Designing a minibinder for a Diploscapter pachys kinase-like protein

A surface that mixes oily side chains, charged groups and exposed backbone poses a chemical problem: a binder must cover the nonpolar parts without stranding polar groups away from water. Our target, the CHK kinase-like domain-containing protein from Diploscapter pachys, presents such a surface.

The target sequence is: MNGFIIMDYIESDDFSICDNITFDELKQVLKALVEYSTIGEKIDENTSKKFRSKLYSKMMENMVHEDAKKMAVEGTRSFDSGSLSDIIDDYEHVYMEAMTLDKIKQFDSLFANLEMKEVLIHGDLWSTNLMWKRDENGHLQLKAIVDYQFAHFNSPALDITRLIISTMSGKDRRLHYDEIIKTYHDYIVEAFGEKPVPFTLDQVERMKNLTVH

The starting binder, a helical protein of 92 residues, is: MFEKMMKFAGELFDAIERGEVTREERAERVDRFVDENDLDRKEIFTLLFMLSIVYYGQFLGERRRDELRRFLSSGDDDFARFIDFAFYLFSS

The predicted pose of the binder on its target:
Amino acid sequence: MNGFIIMDYIESDDFSICDNITFDELKQVLKALVEYSTIGEKIDENTSKKFRSKLYSKMMENMVHEDAKKMAVEGTRSFDSGSLSDIIDDYEHVYMEAMTLDKIKQFDSLFANLEMKEVLIHGDLWSTNLMWKRDENGHLQLKAIVDYQFAHFNSPALDITRLIISTMSGKDRRLHYDEIIKTYHDYIVEAFGEKPVPFTLDQVERMKNLTVH
Amino acid sequence: MFEKMMKFAGELFDAIERGEVTREERAERVDRFVDENDLDRKEIFTLLFMLSIVYYGQFLGERRRDELRRFLSSGDDDFARFIDFAFYLFSS
């Protein structure tokens, strides 16, 4: 599935990437995510399996790349006066064995096992993938969400957590989290109409225990 | 302890970004943090993982560095979110 918005029609000079947005501006992203998830509910079972197996595995492979792991371990030596040399050697051994696709899947299961139905998510929803334009009053208007190459079926907590972390301070997250969760759930209820909603407000609120402490 | 390590990592990242510490001074800060908090082996491993993120952050573009700075300063005590963010950084 290509991106939600066709990139060839967007002029780069007209849009900006923002990493500090207001809650009112965040609501635009929440609504777009909900609409994307409702499109995912229309995807047949065979097609949705392709999104789970292929894109998820590819995303995880990039995270456990051996060159990235080696750079991270060698970087820790730049903080060592010599007193930690032996324990860094032990760390390197453990780190290279622990940072594997299986461990990432176990960790993702903790995130995804909020007992919520899996829905179609962006899969890489960080501030750098949101494109904005300021209106005449200086308020940001969301114009594109880009880089859908990691789209798959999972917990919406992954998208919301990444969105909040990259666009709001810890203080603003804690101040508005309940409103963010309520608003997201209200949009889900609205978009699903008479269809069963994929999760309850209580299930969405449990994402708070994973994102705001 | 995790929250304390996050704060230490964030302050160290900020100091490095502002050019306020030499290589020797950051190593001394790490030694002091380990000693003053009597960290055990597992806790030192956790700290080393956080330091790898600080190190990697120095090579990020400005927007990703701002994201890292904001994340480290959040005061989060959530290991799951820290791991997810680390994988985000390594995947870029």

All structures here, and all verdicts on whether binding rises, falls or holds, are computed rather than measured. Each mutant is compared with the parent sequence, meaning the best design so far.

Q: What does F87M, in the binder's fifth helix, do?

A: It is predicted to be neutral, and the parent sequence stays. Phe87 rests against target Met63, Met99 and Ile104, whereas methionine finds no lasting partner and the binder shifts. Those aromatic contacts appear to contribute little.

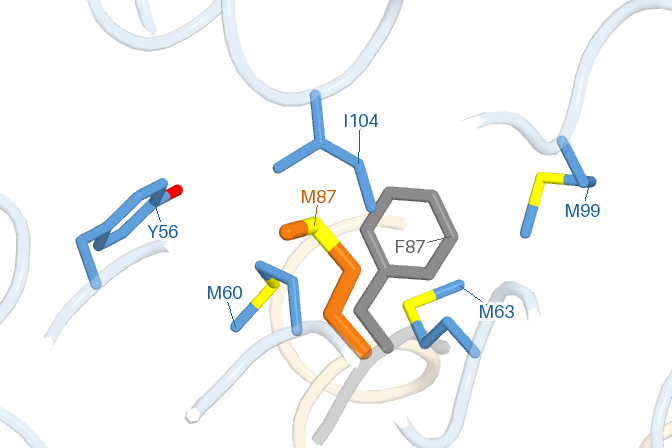
F87M beside target Met63, Met99 and Ile104, with the old side chain gray, the new one orange and target residues blue. Only one of the repeated predictions is pictured each time, with dashes for its possible hydrogen bonds; the text follows the consensus of the predictions, so the two can differ.

Q: How does D84I fare in the same helix?

A: This is a predicted gain, and the mutant becomes the parent sequence. Asp84 lies near the similarly charged target Asp108. In the repositioned binder, Ile84 lies against target Trp126, Ile165 and Ser166, so trading repulsion for nonpolar contact plausibly helps. Elsewhere, binder Tyr56 and Glu67 gain hydrogen bonds, while Phe49 and Ser52 lose contacts.

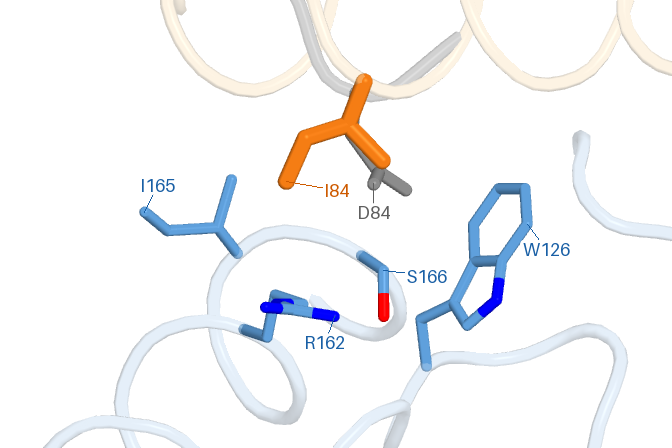
D84I near target Trp126, Arg162, Ile165 and Ser166, with the old binder overlaid on the new placement.

Q: With Ile84 in place, what about F87E?

A: It is predicted to be beneficial and is carried forward. In this parent sequence, Phe87 touches target Trp126. Glutamate keeps that contact and adds a salt bridge to target Arg162. An acid may suit this neighborhood better than a ring, though the bridge need not be the reason.

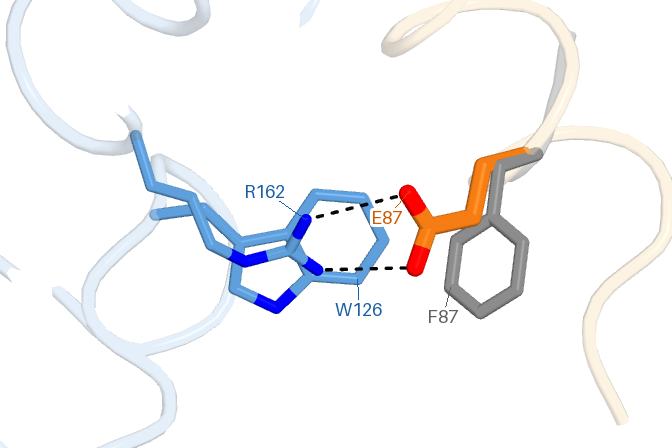
F87E with target Trp126 and Arg162.

Q: What follows from R23Y in the second helix?

A: A predicted loss follows, so arginine stays. Arg23 donates a hydrogen bond to the backbone of target Arg77, while tyrosine makes no stable contact. Binder Arg26 also loses its bond to the backbone of target Ser78, suggesting that Arg23 helps seat this stretch.

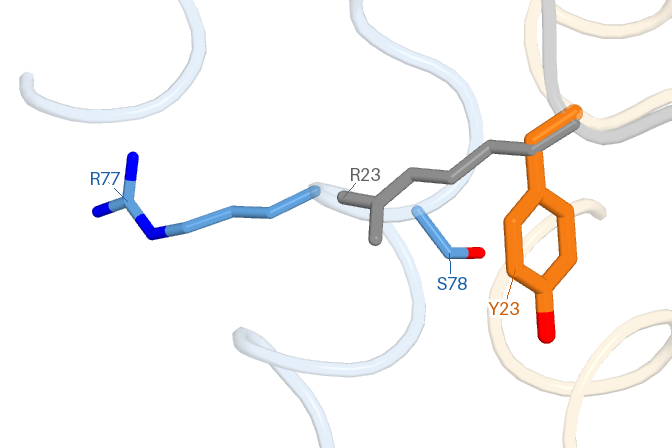
R23Y with target Arg77 and Ser78.

Q: What does F45H do in the third helix?

A: The prediction is neutral, and Phe45 remains. Both rings lie against target Asp90, Tyr91 and Val94, and histidine adds a hydrogen bond to Asp90. That bond may only repay the cost of taking a polar ring out of water.

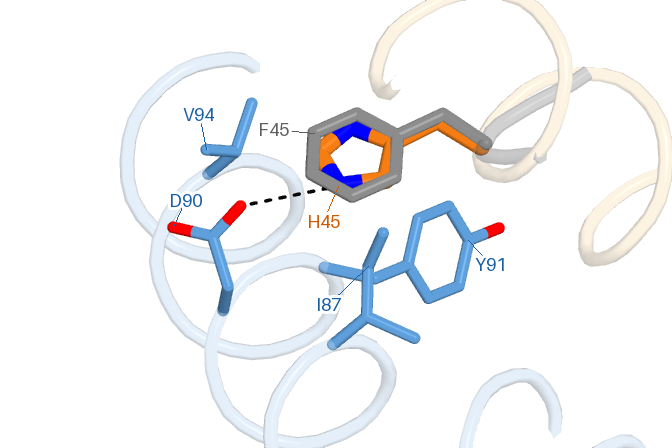
F45H with target Asp90, Tyr91 and Val94.

Q: How about F79Y in the binder's fifth helix?

A: It is predicted to be neutral and is not kept. Neither residue engages the target consistently, so the added hydroxyl presumably has little to influence.

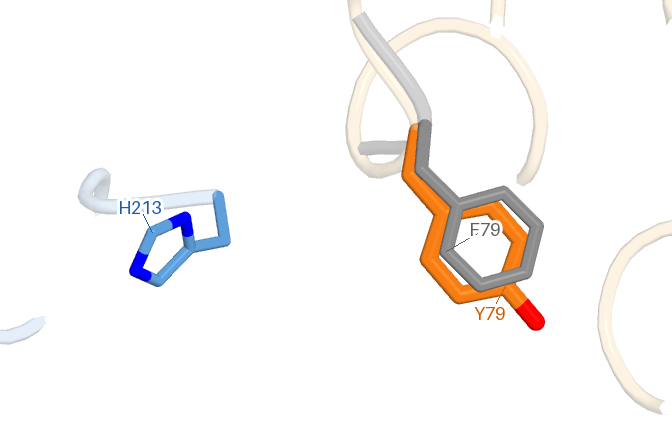
The binder's F79Y edit with target His213.

Q: What happens with Y56H in the third helix?

A: No change is predicted, and tyrosine stays. Histidine preserves the hydrogen bond to the backbone of target Met71 and touches Glu74 in place of Gly75. Binder Arg41, Phe49 and Ser52 gain contacts while Val54 loses its own, and these differences may cancel.

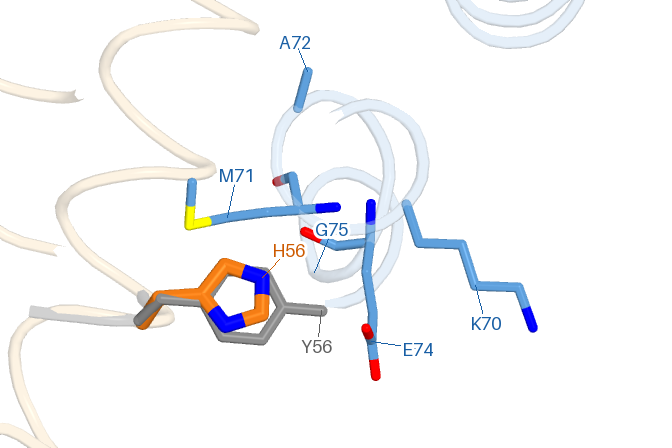
Y56H with target Met71, Glu74 and Gly75.

Q: How does R70M fare in the fourth helix?

A: It is predicted to be deleterious and is dropped. Methionine still touches target Cys18 but cannot reproduce arginine's salt bridge to Asp19. Binder Arg63 also parts from target Asp14, and binder Glu67 from target Ser16 and Cys18. The charge pair probably helps hold this helix against the target loop.

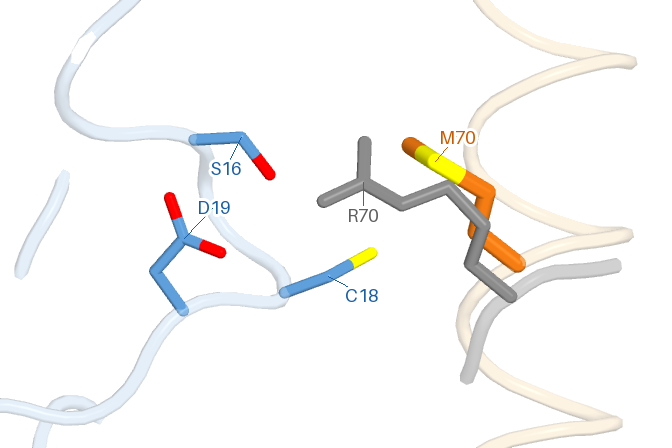
R70M with target Ser16, Cys18 and Asp19.

Q: Back in the third helix, what does Y56Q do?

A: The predicted effect is neutral, leaving the parent sequence unchanged. Glutamine touches target Met71 but gives up the backbone hydrogen bond and the Gly75 contact. Apparently neither that bond nor a ring is essential here.

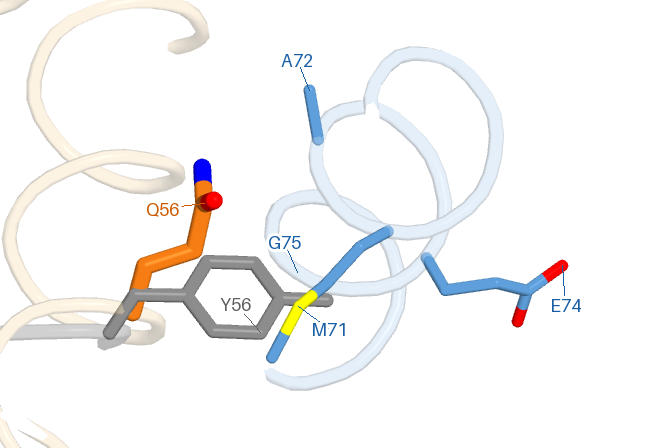
Y56Q with target Met71, Ala72, Glu74 and Gly75.

Q: What if D31R reverses a charge in the second helix?

A: The reversal is predicted to be neutral and is not adopted. Asp31 forms hydrogen bonds to target Ser81 and Ser83, while arginine simply leans on Ser83. Water may satisfy these loop serines about as well as aspartate does.

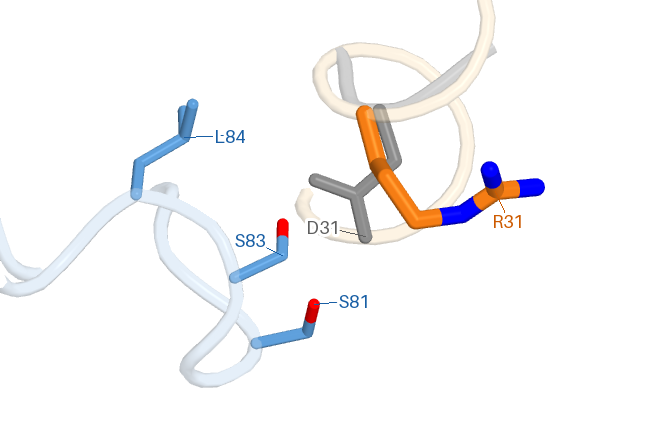
D31R with target Ser81, Ser83 and Leu84.

Q: What comes of R23Q in the same helix?

A: It brings a predicted loss, and arginine is retained. Glutamine only grazes target Ser78, the bond to the Arg77 backbone is gone, and the binder docks differently. Glutamine can donate hydrogen bonds, so arginine's reach or charge may be what matters.

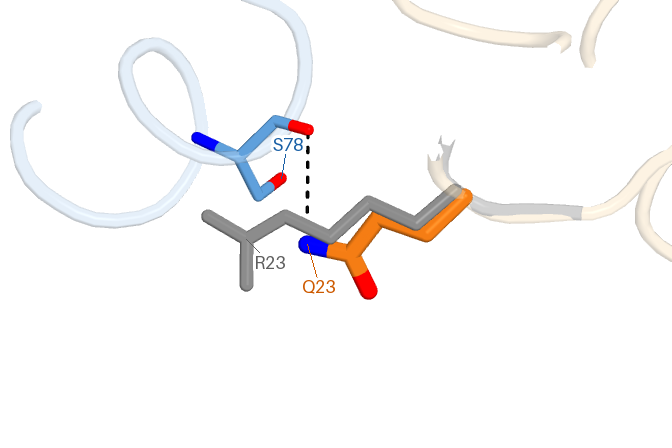
R23Q near target Ser78, with the old binder overlaid on the new placement.

Q: How does R81W fare in the fifth helix?

A: This mutant is predicted to be deleterious and is set aside. Arg81 forms hydrogen bonds to target Asn20 and to the backbones of Ile17, Asp19, Ile165, Ser166 and Met168. Tryptophan instead meets target Phe107, Phe111 and Leu158 in another binding arrangement. Those oily contacts seem unable to replace the network around arginine's guanidinium group.

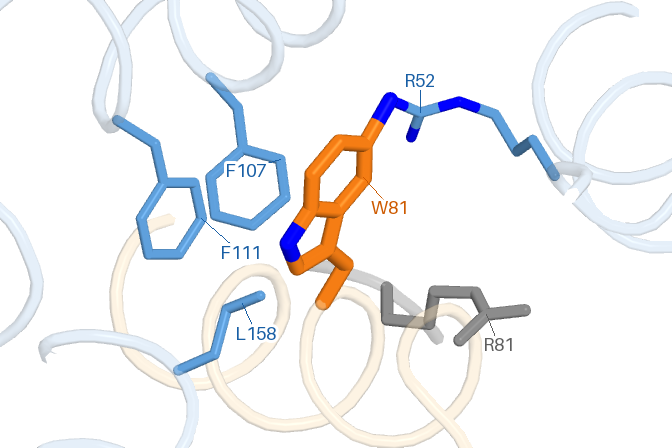
R81W near target Phe107, Phe111 and Leu158, with the old binder overlaid on the new placement.

Q: What does R23E do in the second helix?

A: The result is a predicted loss, and the edit is discarded. Glutamate cannot donate the bond to the target's Arg77 backbone and scarcely reaches Ser78. As the binder shifts, its Arg26 and Asp76 lose hydrogen bonds to target backbone, and its Tyr56 leaves target Gly75.

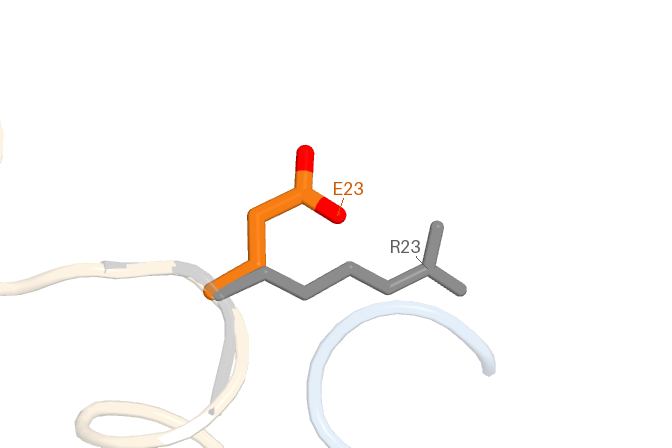
R23E, with the old binder overlaid on the new placement and no target residue near enough to draw.

Q: What if E87D shortens the acid in the fifth helix?

A: It is predicted to be neutral, so Glu87 stays. Aspartate leaves target Trp126 and Arg162 to touch Met63 and bond to its backbone. The binder moves, with its Phe49 gaining contact and its Tyr55 and Tyr56 losing some. The Arg162 salt bridge therefore looks replaceable.

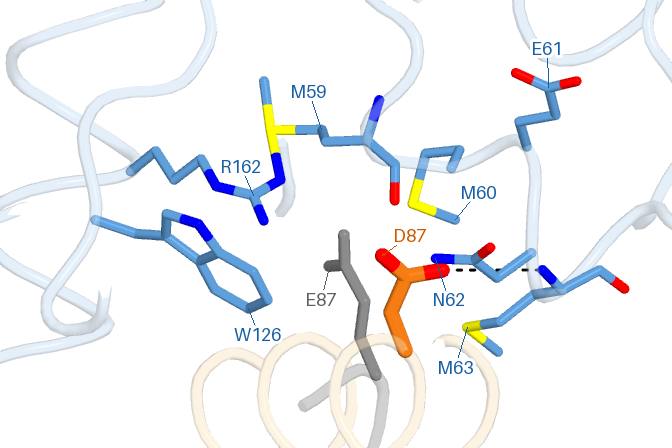
E87D with target Met63, Trp126 and Arg162.

Q: How about R23A in the second helix?

A: Alanine is predicted to be deleterious and is not kept. It merely brushes target Ser78, and the binder settles into a different orientation. Every replacement tried here loses the bond to the target's Arg77 backbone, which suggests that this bond anchors the helix.

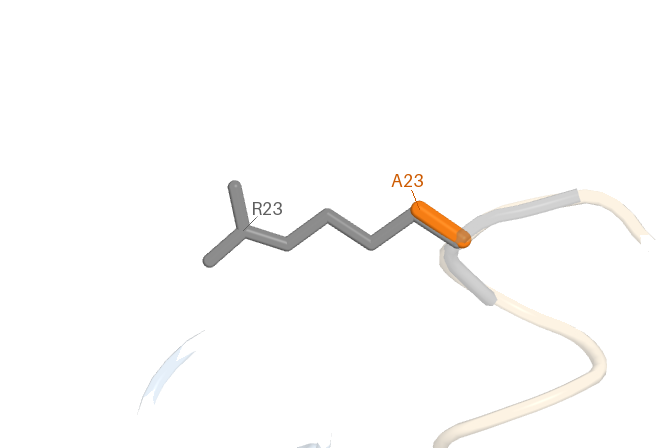
R23A near target Ser78, with the old binder overlaid on the new placement.

Q: What does I84V do in the fifth helix?

A: The prediction is neutral, and isoleucine remains. Valine loses touch with target Arg162 but still meets Trp126, Ile165 and Ser166. A smaller branched, nonpolar side chain seems sufficient.

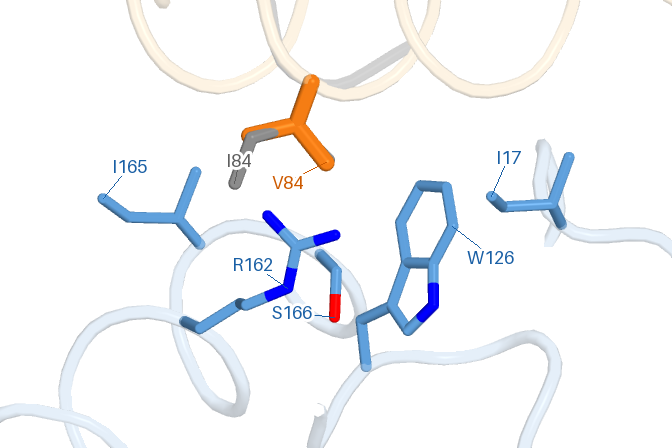
I84V with target Trp126, Arg162, Ile165 and Ser166.

The best design overall carries D84I and F87E, a large predicted gain over the start, and its interface is modelled with confidence. Its sequence is: MFEKMMKFAGELFDAIERGEVTREERAERVDRFVDENDLDRKEIFTLLFMLSIVYYGQFLGERRRDELRRFLSSGDDDFARFIIFAEYLFSS

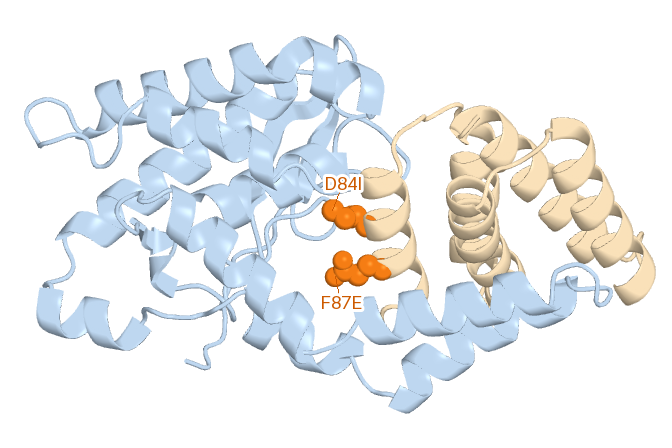
The final complex, with the target pale blue, the binder pale orange and the side chains changed by D84I and F87E as orange spheres.

So what does this target want from a binder? The predictions favor arginine at binder positions 23 and 81, where it bonds to target backbone, and at 70, where it pairs with target Asp19. They also favor a branched nonpolar residue at 84, against target Trp126 and Ile165, and an acid of either length at 87. Binder Leu12, Ile16, Val30, Leu51, Val54 and Tyr55 surround target Phe79 in the model, although no edit tests them.

Binder positions 31, 45, 56 and 79 tolerate the replacements tried, with no predicted gain. The predictions argue against aspartate at 84 and against giving up the arginines at 23, 70 and 81, even for side chains that offer more nonpolar surface.